An arginine on a helix of the target, a DUF4911 domain-containing protein from Flammeovirga, lies against both chains of the starting antibody Fv. Structures and outcomes here are computed rather than measured, so every statement about binding is a prediction from a modeled interface.

Target sequence: MSIYHSLFDLMLGKWMLFHNKNYPSGKILKITTAWIDYLNTYQLSITIQQTEQESTLVRIPLEYDSEDYYIKLLRGSLGVLFDSKEELDEELVSQH

Starting design: VH: QVQLQQSGGGSVKPGGSLKLSCSASGFKISNYKMSWVRQTPEKRLEWVASMAYLDYTDYPDTVKGRFTISRDTVKNIVYLQMSSLRSEDTAMYYCVRSRVFGTYWGQGTTVTVSS VL: DVLLTQTPLSLPVSLGEQASISCRSSQSLLDSLGENDLEWYLQKPGQSPKLLIYKASNRFSGVPDRFSGSGSGTDFTLKISRVEAEDLGIYYCFQDYKLPYTFGGGTKLEIK

Computed backbone of the complex, before any changes:
Amino acid sequence: MSIYHSLFDLMLGKWMLFHNKNYPSGKILKITTAWIDYLNTYQLSITIQQTEQESTLVRIPLEYDSEDYYIKLLRGSLGVLFDSKEELDEELVSQH
Amino acid sequence: QVQLQQSGGGSVKPGGSLKLSCSASGFKISNYKMSWVRQTPEKRLEWVASMAYLDYTDYPDTVKGRFTISRDTVKNIVYLQMSSLRSEDTAMYYCVRSRVFGTYWGQGTTVTVSS
Amino acid sequence: DVLLTQTPLSLPVSLGEQASISCRSSQSLLDSLGENDLEWYLQKPGQSPKLLIYKASNRFSGVPDRFSGSGSGTDFTLKISRVEAEDLGIYYCFQDYKLPYTFGGGTKLEIK
């Protein structure tokens, strides 16, 4: 619960490259969770900044109890986290 | 060029300890999930440890409490400390880097646990 | 635990023929991003495993297009359209959707 929200603070400012290629890569600005009635589950919301003027809200419905989404990020299940844009860009070049 | 160079294997008696090393080049290990996977003499593959973001670690119950994954981000080396070794821990141990678009495997290091 | 069941255990084949290997998961591997968290590996004799397919259907860099992966949820298939001698070895499926991460038991592709 609250201890896991403080873990999200440690990820802010890191650069994320999602395992799903259709999701934008970029800097993590915000991570939130909420129960979504019509989905009957929790949703993880991540704000990803591509440029100084452009950001995208990525919404990920969770399959389990809300506390499992913290662990999914720590385990790298959703994507790879980099300390800088330069490191993310190097990974994109080396993999393509 | 991504490379994983392993060392530290050998033969030990049951109850003994070994520390495996995996020296990485071509990337910073702190940016990736690093794992250890073993292959038994019967050719079965088993995941045995992972270290992910913020040094978050996971182990299967079969090795939890006996194996410890760790890293030195200055030297860019991943370790597997193995303690209380049993005959069923006899295997080829691989260091593995995960991924966005795939995995890279080290060359493997043999661990033999026998009387 | 997620159990991955591969069939067949051994697949004898003539060079140039198609091969098909099945991997069935005891649980769905479809994640929250809409990807199936299943990989296929080939281990040739004397070598470490090499990734062929990630996220069920994506060929890893340098893998020939005669390899294709398909399936979703619990049932997955690896196909080799025209088997070559370099394709012989043991094929493994692998899931990293849920802990403990698990491999299938392997399928040995060998010459008739």

Numbering is sequential along each chain. Antibody residues are marked heavy-chain or light-chain, and unmarked residues belong to the target. The arginine, Arg75, meets heavy-chain CDR-H2 and light-chain CDR-L3, while CDR-H1 and CDR-H3 cover the strand residues Leu17, Val80 and Phe82. Each trial is compared with the current lead, initially the starting design.

Trial 1 combines heavy-chain D58P with light-chain Q27D and L30K, and is expected to reduce affinity sharply. Heavy-chain Asp58 in CDR-H2 forms a salt bridge with Arg75, which proline cannot do, whereas neither light-chain position has a consistent contact. The variant's placement is uncertain, so the lost bridge is only a plausible cause.

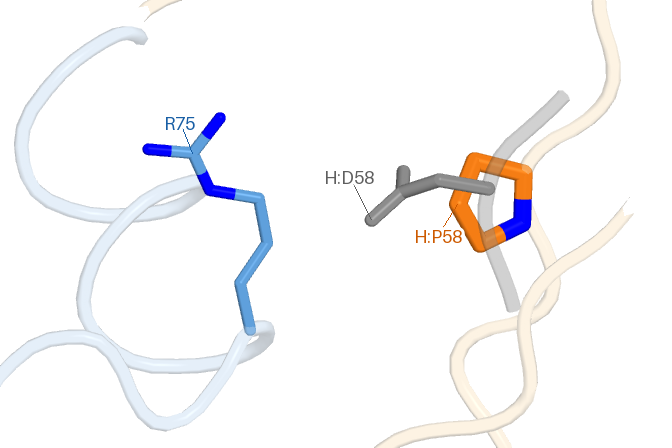
Heavy-chain D58P beside Arg75, with the old side chain gray, the new one orange and target residues blue. Only one of the repeated predictions is pictured each time, with dashes for its possible hydrogen bonds; a bond that most other predictions lack is treated as absent in the text.

In trial 2, heavy-chain D58N with light-chain D31L underperforms badly in silico. Asparagine keeps the size of aspartate but removes the charge facing Arg75, and the replaced light-chain Asp31 only grazes Glu63. Again the model cannot place the variant reliably.

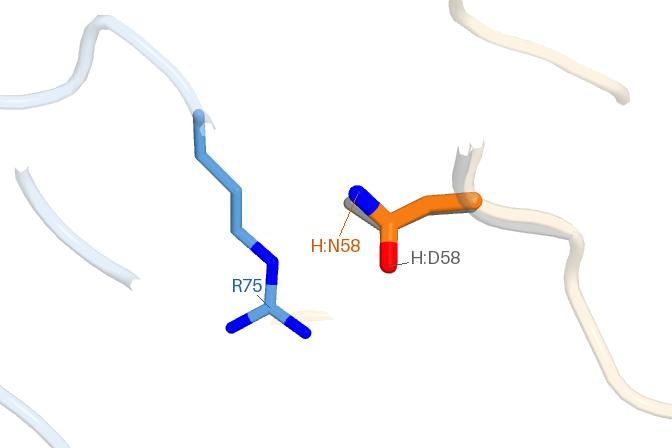
Heavy-chain D58N near Arg75, with the variant laid onto the earlier design's pose.

Trial 3, light-chain D37E and Y97L, is predicted to diminish binding. Light-chain Tyr97 in CDR-L3 rests against Glu63 and hydrogen-bonds to it, but leucine has no side-chain donor and loses contact. Light-chain position 37 stays clear of the target, making the lost polar interaction the likelier cause.

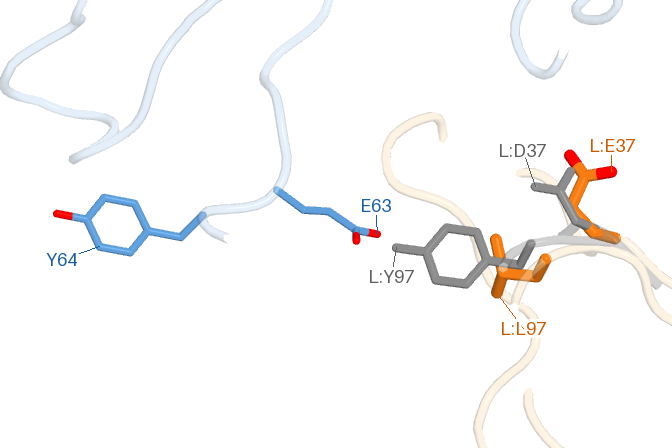
Light-chain Y97L and D37E with Glu63 and Tyr64.

With light-chain L30V and K98P, trial 4 leaves predicted affinity essentially unchanged, and the current lead stays. Neither position engages the target before or after. Elsewhere, CDR-H2 adds contacts with Ser6 and Leu10, while heavy-chain Asn31 loses its hydrogen bond to Glu87.

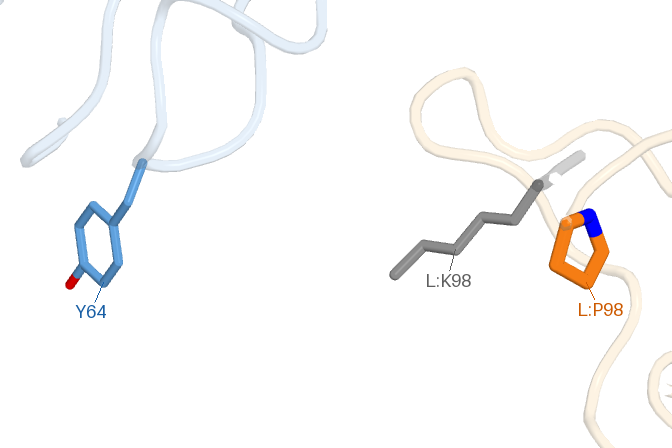
Light-chain K98P near Tyr64.

Heavy-chain V100Q and F101Y, in trial 5, are expected to reduce affinity. These CDR-H3 residues gain hydrogen bonds to the backbone of His19 and Phe18, respectively. However, the glutamine gives up the valine's contacts with Leu17 and Val80, and the tyrosine leaves Gln95. The new bonds apparently do not repay the lost nonpolar packing.

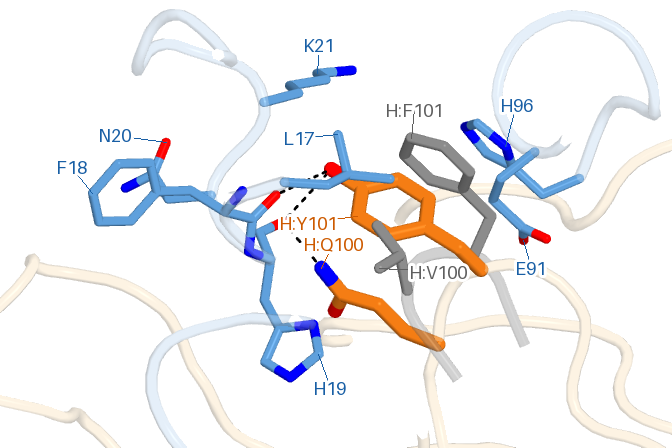
Heavy-chain V100Q and F101Y among Leu17, Phe18, His19 and Glu91.

Trial 6 introduces heavy-chain Y32V and Y56R, and a steep drop in binding is predicted. Heavy-chain Tyr32 in CDR-H1 covers Val80 and Phe82 and hydrogen-bonds to Glu91, while heavy-chain Tyr56 in CDR-H2 lies across Ile71, Leu74 and Arg75. Both rings disappear, and a positive charge may be brought near Arg75, although the variant has no dependable modeled position.

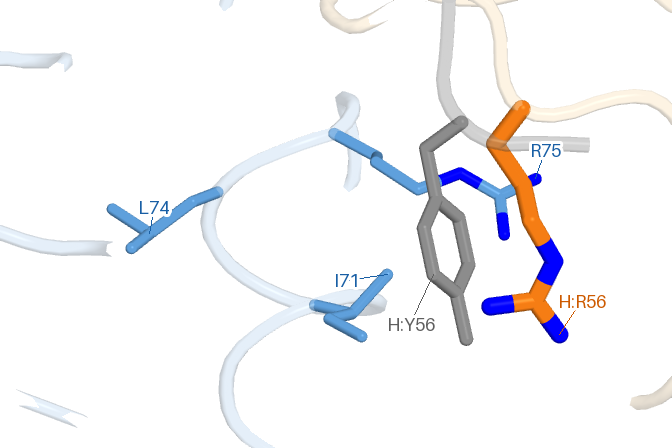
Heavy-chain Y56R with Ile71, Leu74 and Arg75.

The heavy-chain changes Y53N, D58Q and F101W of trial 7 underperform in silico. The asparagine, in CDR-H2, retains contact with Leu74 and Leu81 and adds a hydrogen bond to the Leu73 backbone, and the tryptophan still meets Leu17 and Gln95. The glutamine touches Arg75 without a salt bridge, perhaps the main cost, though heavy-chain Tyr56 also loses Ile71.

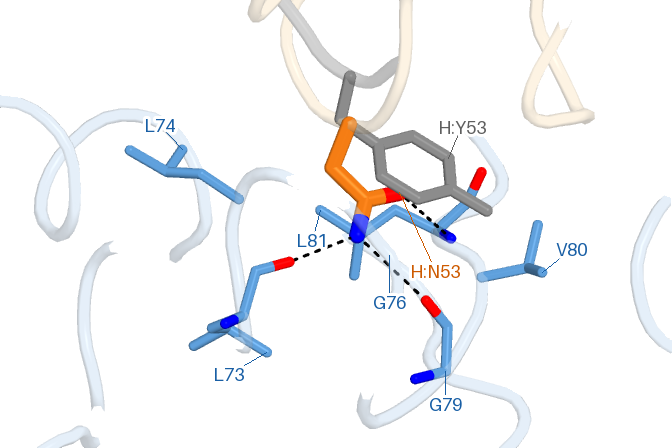
Heavy-chain Y53N with Leu73, Leu74 and Leu81.

Trial 8 pairs heavy-chain N31R with light-chain Q27H and is predicted to diminish binding. The arginine, in CDR-H1, turns a hydrogen bond with Glu87 into a salt bridge but loses Phe82, and heavy-chain Lys28 no longer rests against Glu87. The light-chain histidine makes no regular contact. An extra positive charge here may simply crowd the lysine already paired with Glu87.

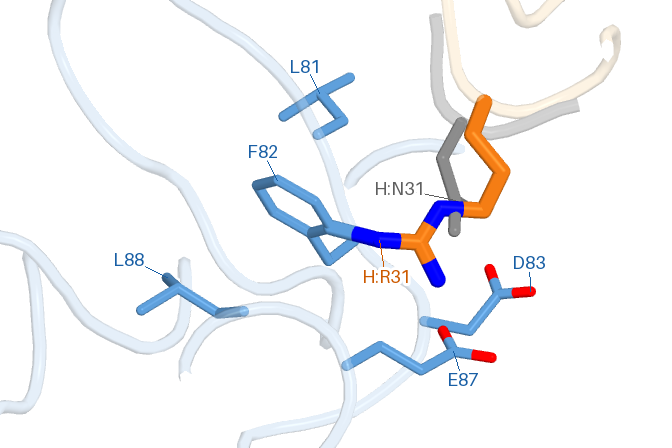
Heavy-chain N31R near Phe82, Asp83 and Glu87.

For trial 9, heavy-chain Y56V and F101L, the expectation is reduced affinity. Smaller aliphatic side chains replace the rings that cover Ile71, Leu74 and Arg75 in one place and Leu17 and Gln95 in another. Less buried surface is a reasonable explanation, but the variant's pose is too uncertain to confirm it.

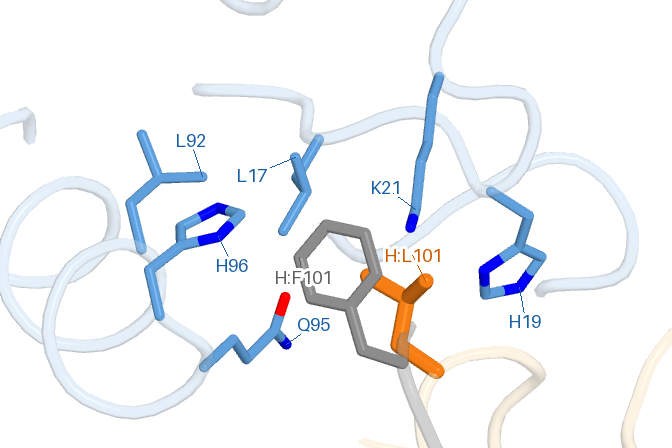
Heavy-chain F101L with Leu17, Leu92 and Gln95.

Trial 10 joins heavy-chain Y53R to light-chain Y97S and L99Y, and underperforms in silico. The arginine keeps Leu81 but loses both the packing and the backbone hydrogen bond with Leu74. The serine does not reach Glu63, and the new tyrosine only brushes Arg75, against which light-chain Leu99 had rested. Any of these losses could contribute.

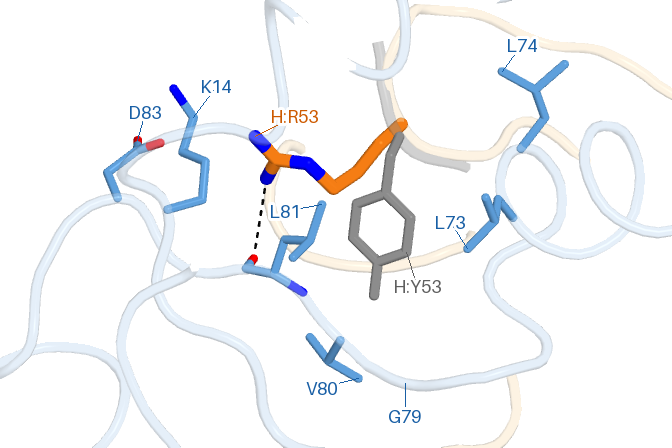
Heavy-chain Y53R with Leu73, Leu74 and Leu81.

In trial 11, light-chain L33D and E35L are predicted to boost binding, and both enter the current lead. In CDR-L1, the aspartate keeps a backbone hydrogen bond to Asn20 and contact with Leu78, but gives up Tyr23 and Ile60. The leucine trades a hydrogen bond with Asn20 for packing across His19 and Asn20, while light-chain Asp31 gains a salt bridge to Lys72. The loop may fit better with its charge relocated, though the two changes cannot be separated.

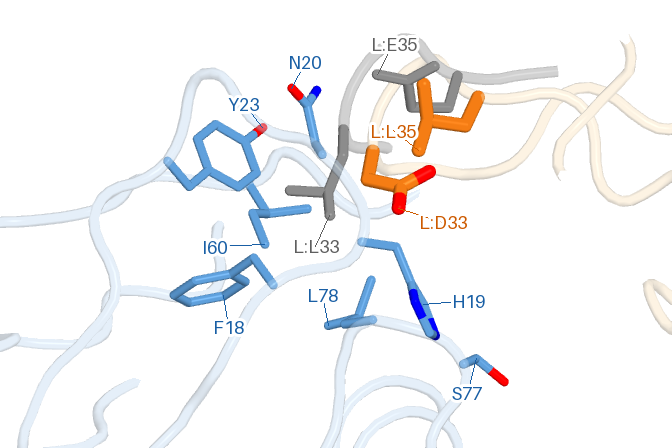
Light-chain L33D and E35L with His19, Asn20, Tyr23, Ile60 and Leu78.

Trial 12, heavy-chain V100I with light-chain L99D, is expected to reduce affinity. The isoleucine preserves the contacts with Leu17, His19 and Val80. Despite its complementary charge, the aspartate forms no salt bridge with Arg75 and makes only slight contact, and heavy-chain Lys33 loses its hydrogen bond to the Arg75 backbone. A looser hold on that arginine may explain the result.

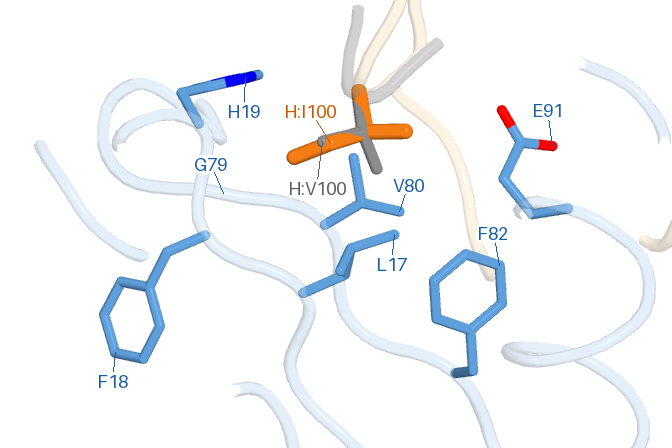
Heavy-chain V100I among Leu17, His19 and Val80.

Heavy-chain Y53L and D58E make up trial 13, which is predicted to diminish binding greatly. The leucine retains Leu74 and Leu81 but loses Gly76, Val80 and the tyrosine's hydrogen bond to the Leu81 backbone. The longer glutamate still bridges to Arg75, yet heavy-chain Lys33 loses its bond to that residue's backbone. These shifts do not clearly account for so large a drop.

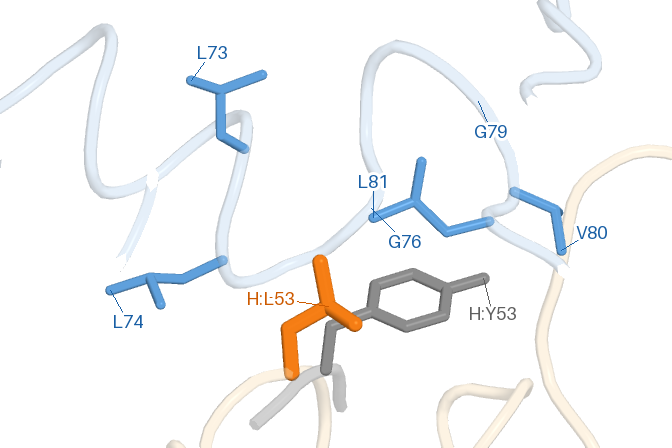
Heavy-chain Y53L with Leu74, Gly76, Val80 and Leu81.

Trial 14 combines heavy-chain Y53L and R99G with light-chain Y97R, and outperforms by a wide margin in silico; all three changes are carried forward. The leucine now reaches Leu7 and Leu10 as well as Leu74 and Leu81, keeping the backbone bond to Leu74. The glycine surrenders a salt bridge with Glu91 and a hydrogen bond to Ser94, but may let CDR-H3 settle, since heavy-chain Val100 gains Phe18 and heavy-chain Phe101 gains Glu91. Light-chain Arg97 converts a marginal contact with Glu63 into a salt bridge, despite the nearby positive Lys72. Because Y53L also appears in trial 13, its value probably depends on the accompanying changes.

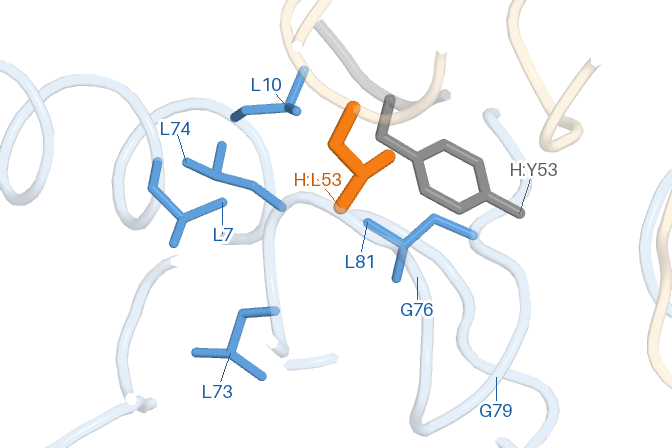
Heavy-chain Y53L with Leu7, Leu10, Leu74 and Leu81.

Trial 15 makes heavy-chain N31S and light-chain D31N, which are expected to enhance affinity and join the current lead. The small serine hydrogen-bonds to the Leu81 backbone instead of Glu87, possibly seating CDR-H1 better against the strand. The light-chain asparagine loses the salt bridge to Lys72 and gains nothing, so the contacts explain the improvement only partly.

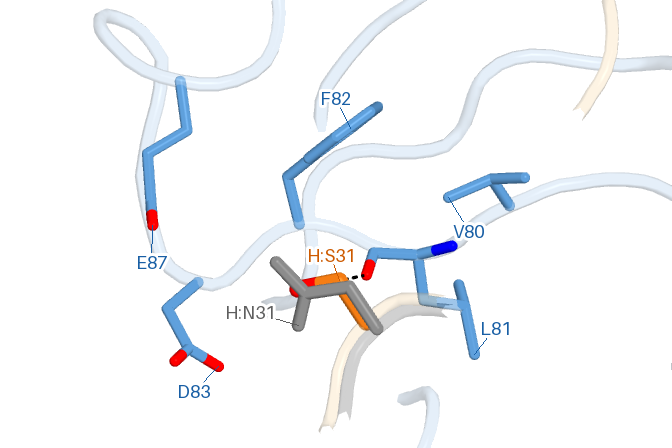
Heavy-chain N31S with Leu81, Phe82 and Glu87.

With heavy-chain L54N and V100I, trial 16 underperforms markedly in silico. Heavy-chain Leu54 in CDR-H2 contacts Ser6, Leu7, Leu10 and Leu74, whereas asparagine keeps only Leu10, and heavy-chain Ser31 loses its bond to Leu81. The isoleucine again preserves the valine's contacts. A polar group on this leucine-rich surface is the likelier cause, although V100I is never tested alone.

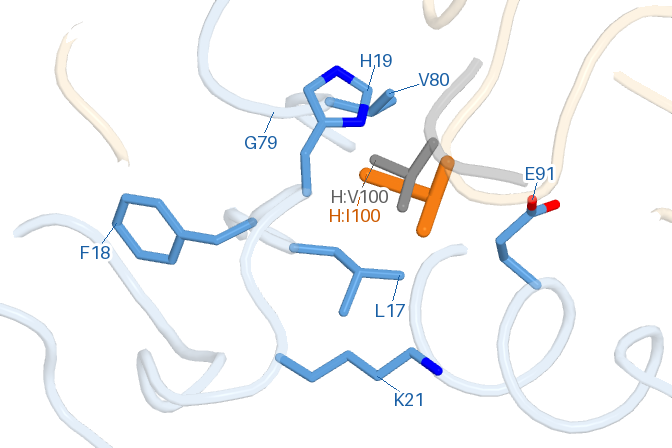
Heavy-chain V100I among Leu17, Phe18, His19, Gly79 and Val80.

In trial 17, heavy-chain Y32K, Y56V and V100W are expected to reduce affinity substantially. The lysine loses all the tyrosine's contacts, and the valine keeps Leu74 but not Ile71 or Arg75. The tryptophan, presumably too bulky for the space beside Leu17, Phe18 and His19, lies against Val80, Glu91 and Gln95 instead. Heavy-chain Lys28 also loses its salt bridges to Asp83 and Glu87.

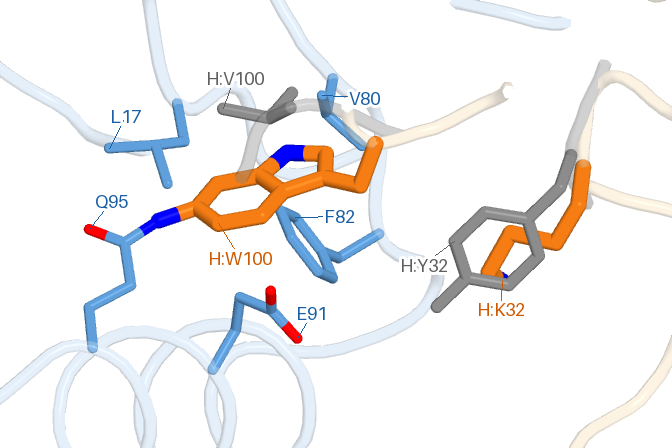
Heavy-chain V100W and Y32K with Leu17, Val80, Phe82, Glu91 and Gln95, with the old binder laid onto the new pose.

The best design overall is that of trial 15, which far outperforms the start in silico and has a confidently modeled interface. It carries heavy-chain N31S, Y53L and R99G, and light-chain D31N, L33D, E35L and Y97R.

Final design: VH: QVQLQQSGGGSVKPGGSLKLSCSASGFKISSYKMSWVRQTPEKRLEWVASMALLDYTDYPDTVKGRFTISRDTVKNIVYLQMSSLRSEDTAMYYCVRSGVFGTYWGQGTTVTVSS VL: DVLLTQTPLSLPVSLGEQASISCRSSQSLLNSDGLNDLEWYLQKPGQSPKLLIYKASNRFSGVPDRFSGSGSGTDFTLKISRVEAEDLGIYYCFQDRKLPYTFGGGTKLEIK

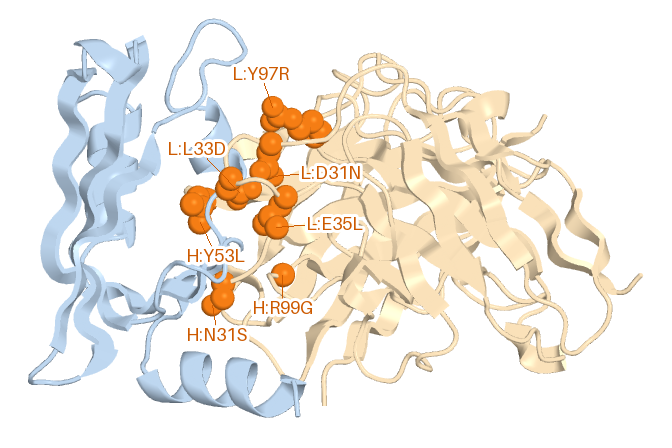
The final complex, with the target pale blue, the binder pale orange and side chains that differ from the start as orange spheres.

The predictions favor close nonpolar packing bordered by well-placed charges, though all the evidence comes from combined changes. Around Arg75, they favor heavy-chain Asp58 for the salt bridge, heavy-chain Tyr56 and light-chain Leu99 for packing, and heavy-chain Lys33 for the backbone bond. The surface of Leu7, Leu10, Leu74 and Leu81 suits heavy-chain Leu54 and, in the final combination, heavy-chain Leu53. The strand face around Leu17, Val80 and Phe82 suits aromatic rings at heavy-chain 32 and 101 and a compact valine at heavy-chain 100, with small residues at heavy-chain 31 and 99. Acidic residues pair with basic partners: Glu63 with light-chain Arg97, Glu91 with heavy-chain Arg97, and Asp83 and Glu87 with heavy-chain Lys28. The predictions argue against replacing heavy-chain Asp58, even with glutamate, removing the rings at heavy-chain 32 and 56, putting polar or bulky groups in place of heavy-chain Leu54 or Val100, and adding a salt bridge at the expense of existing packing.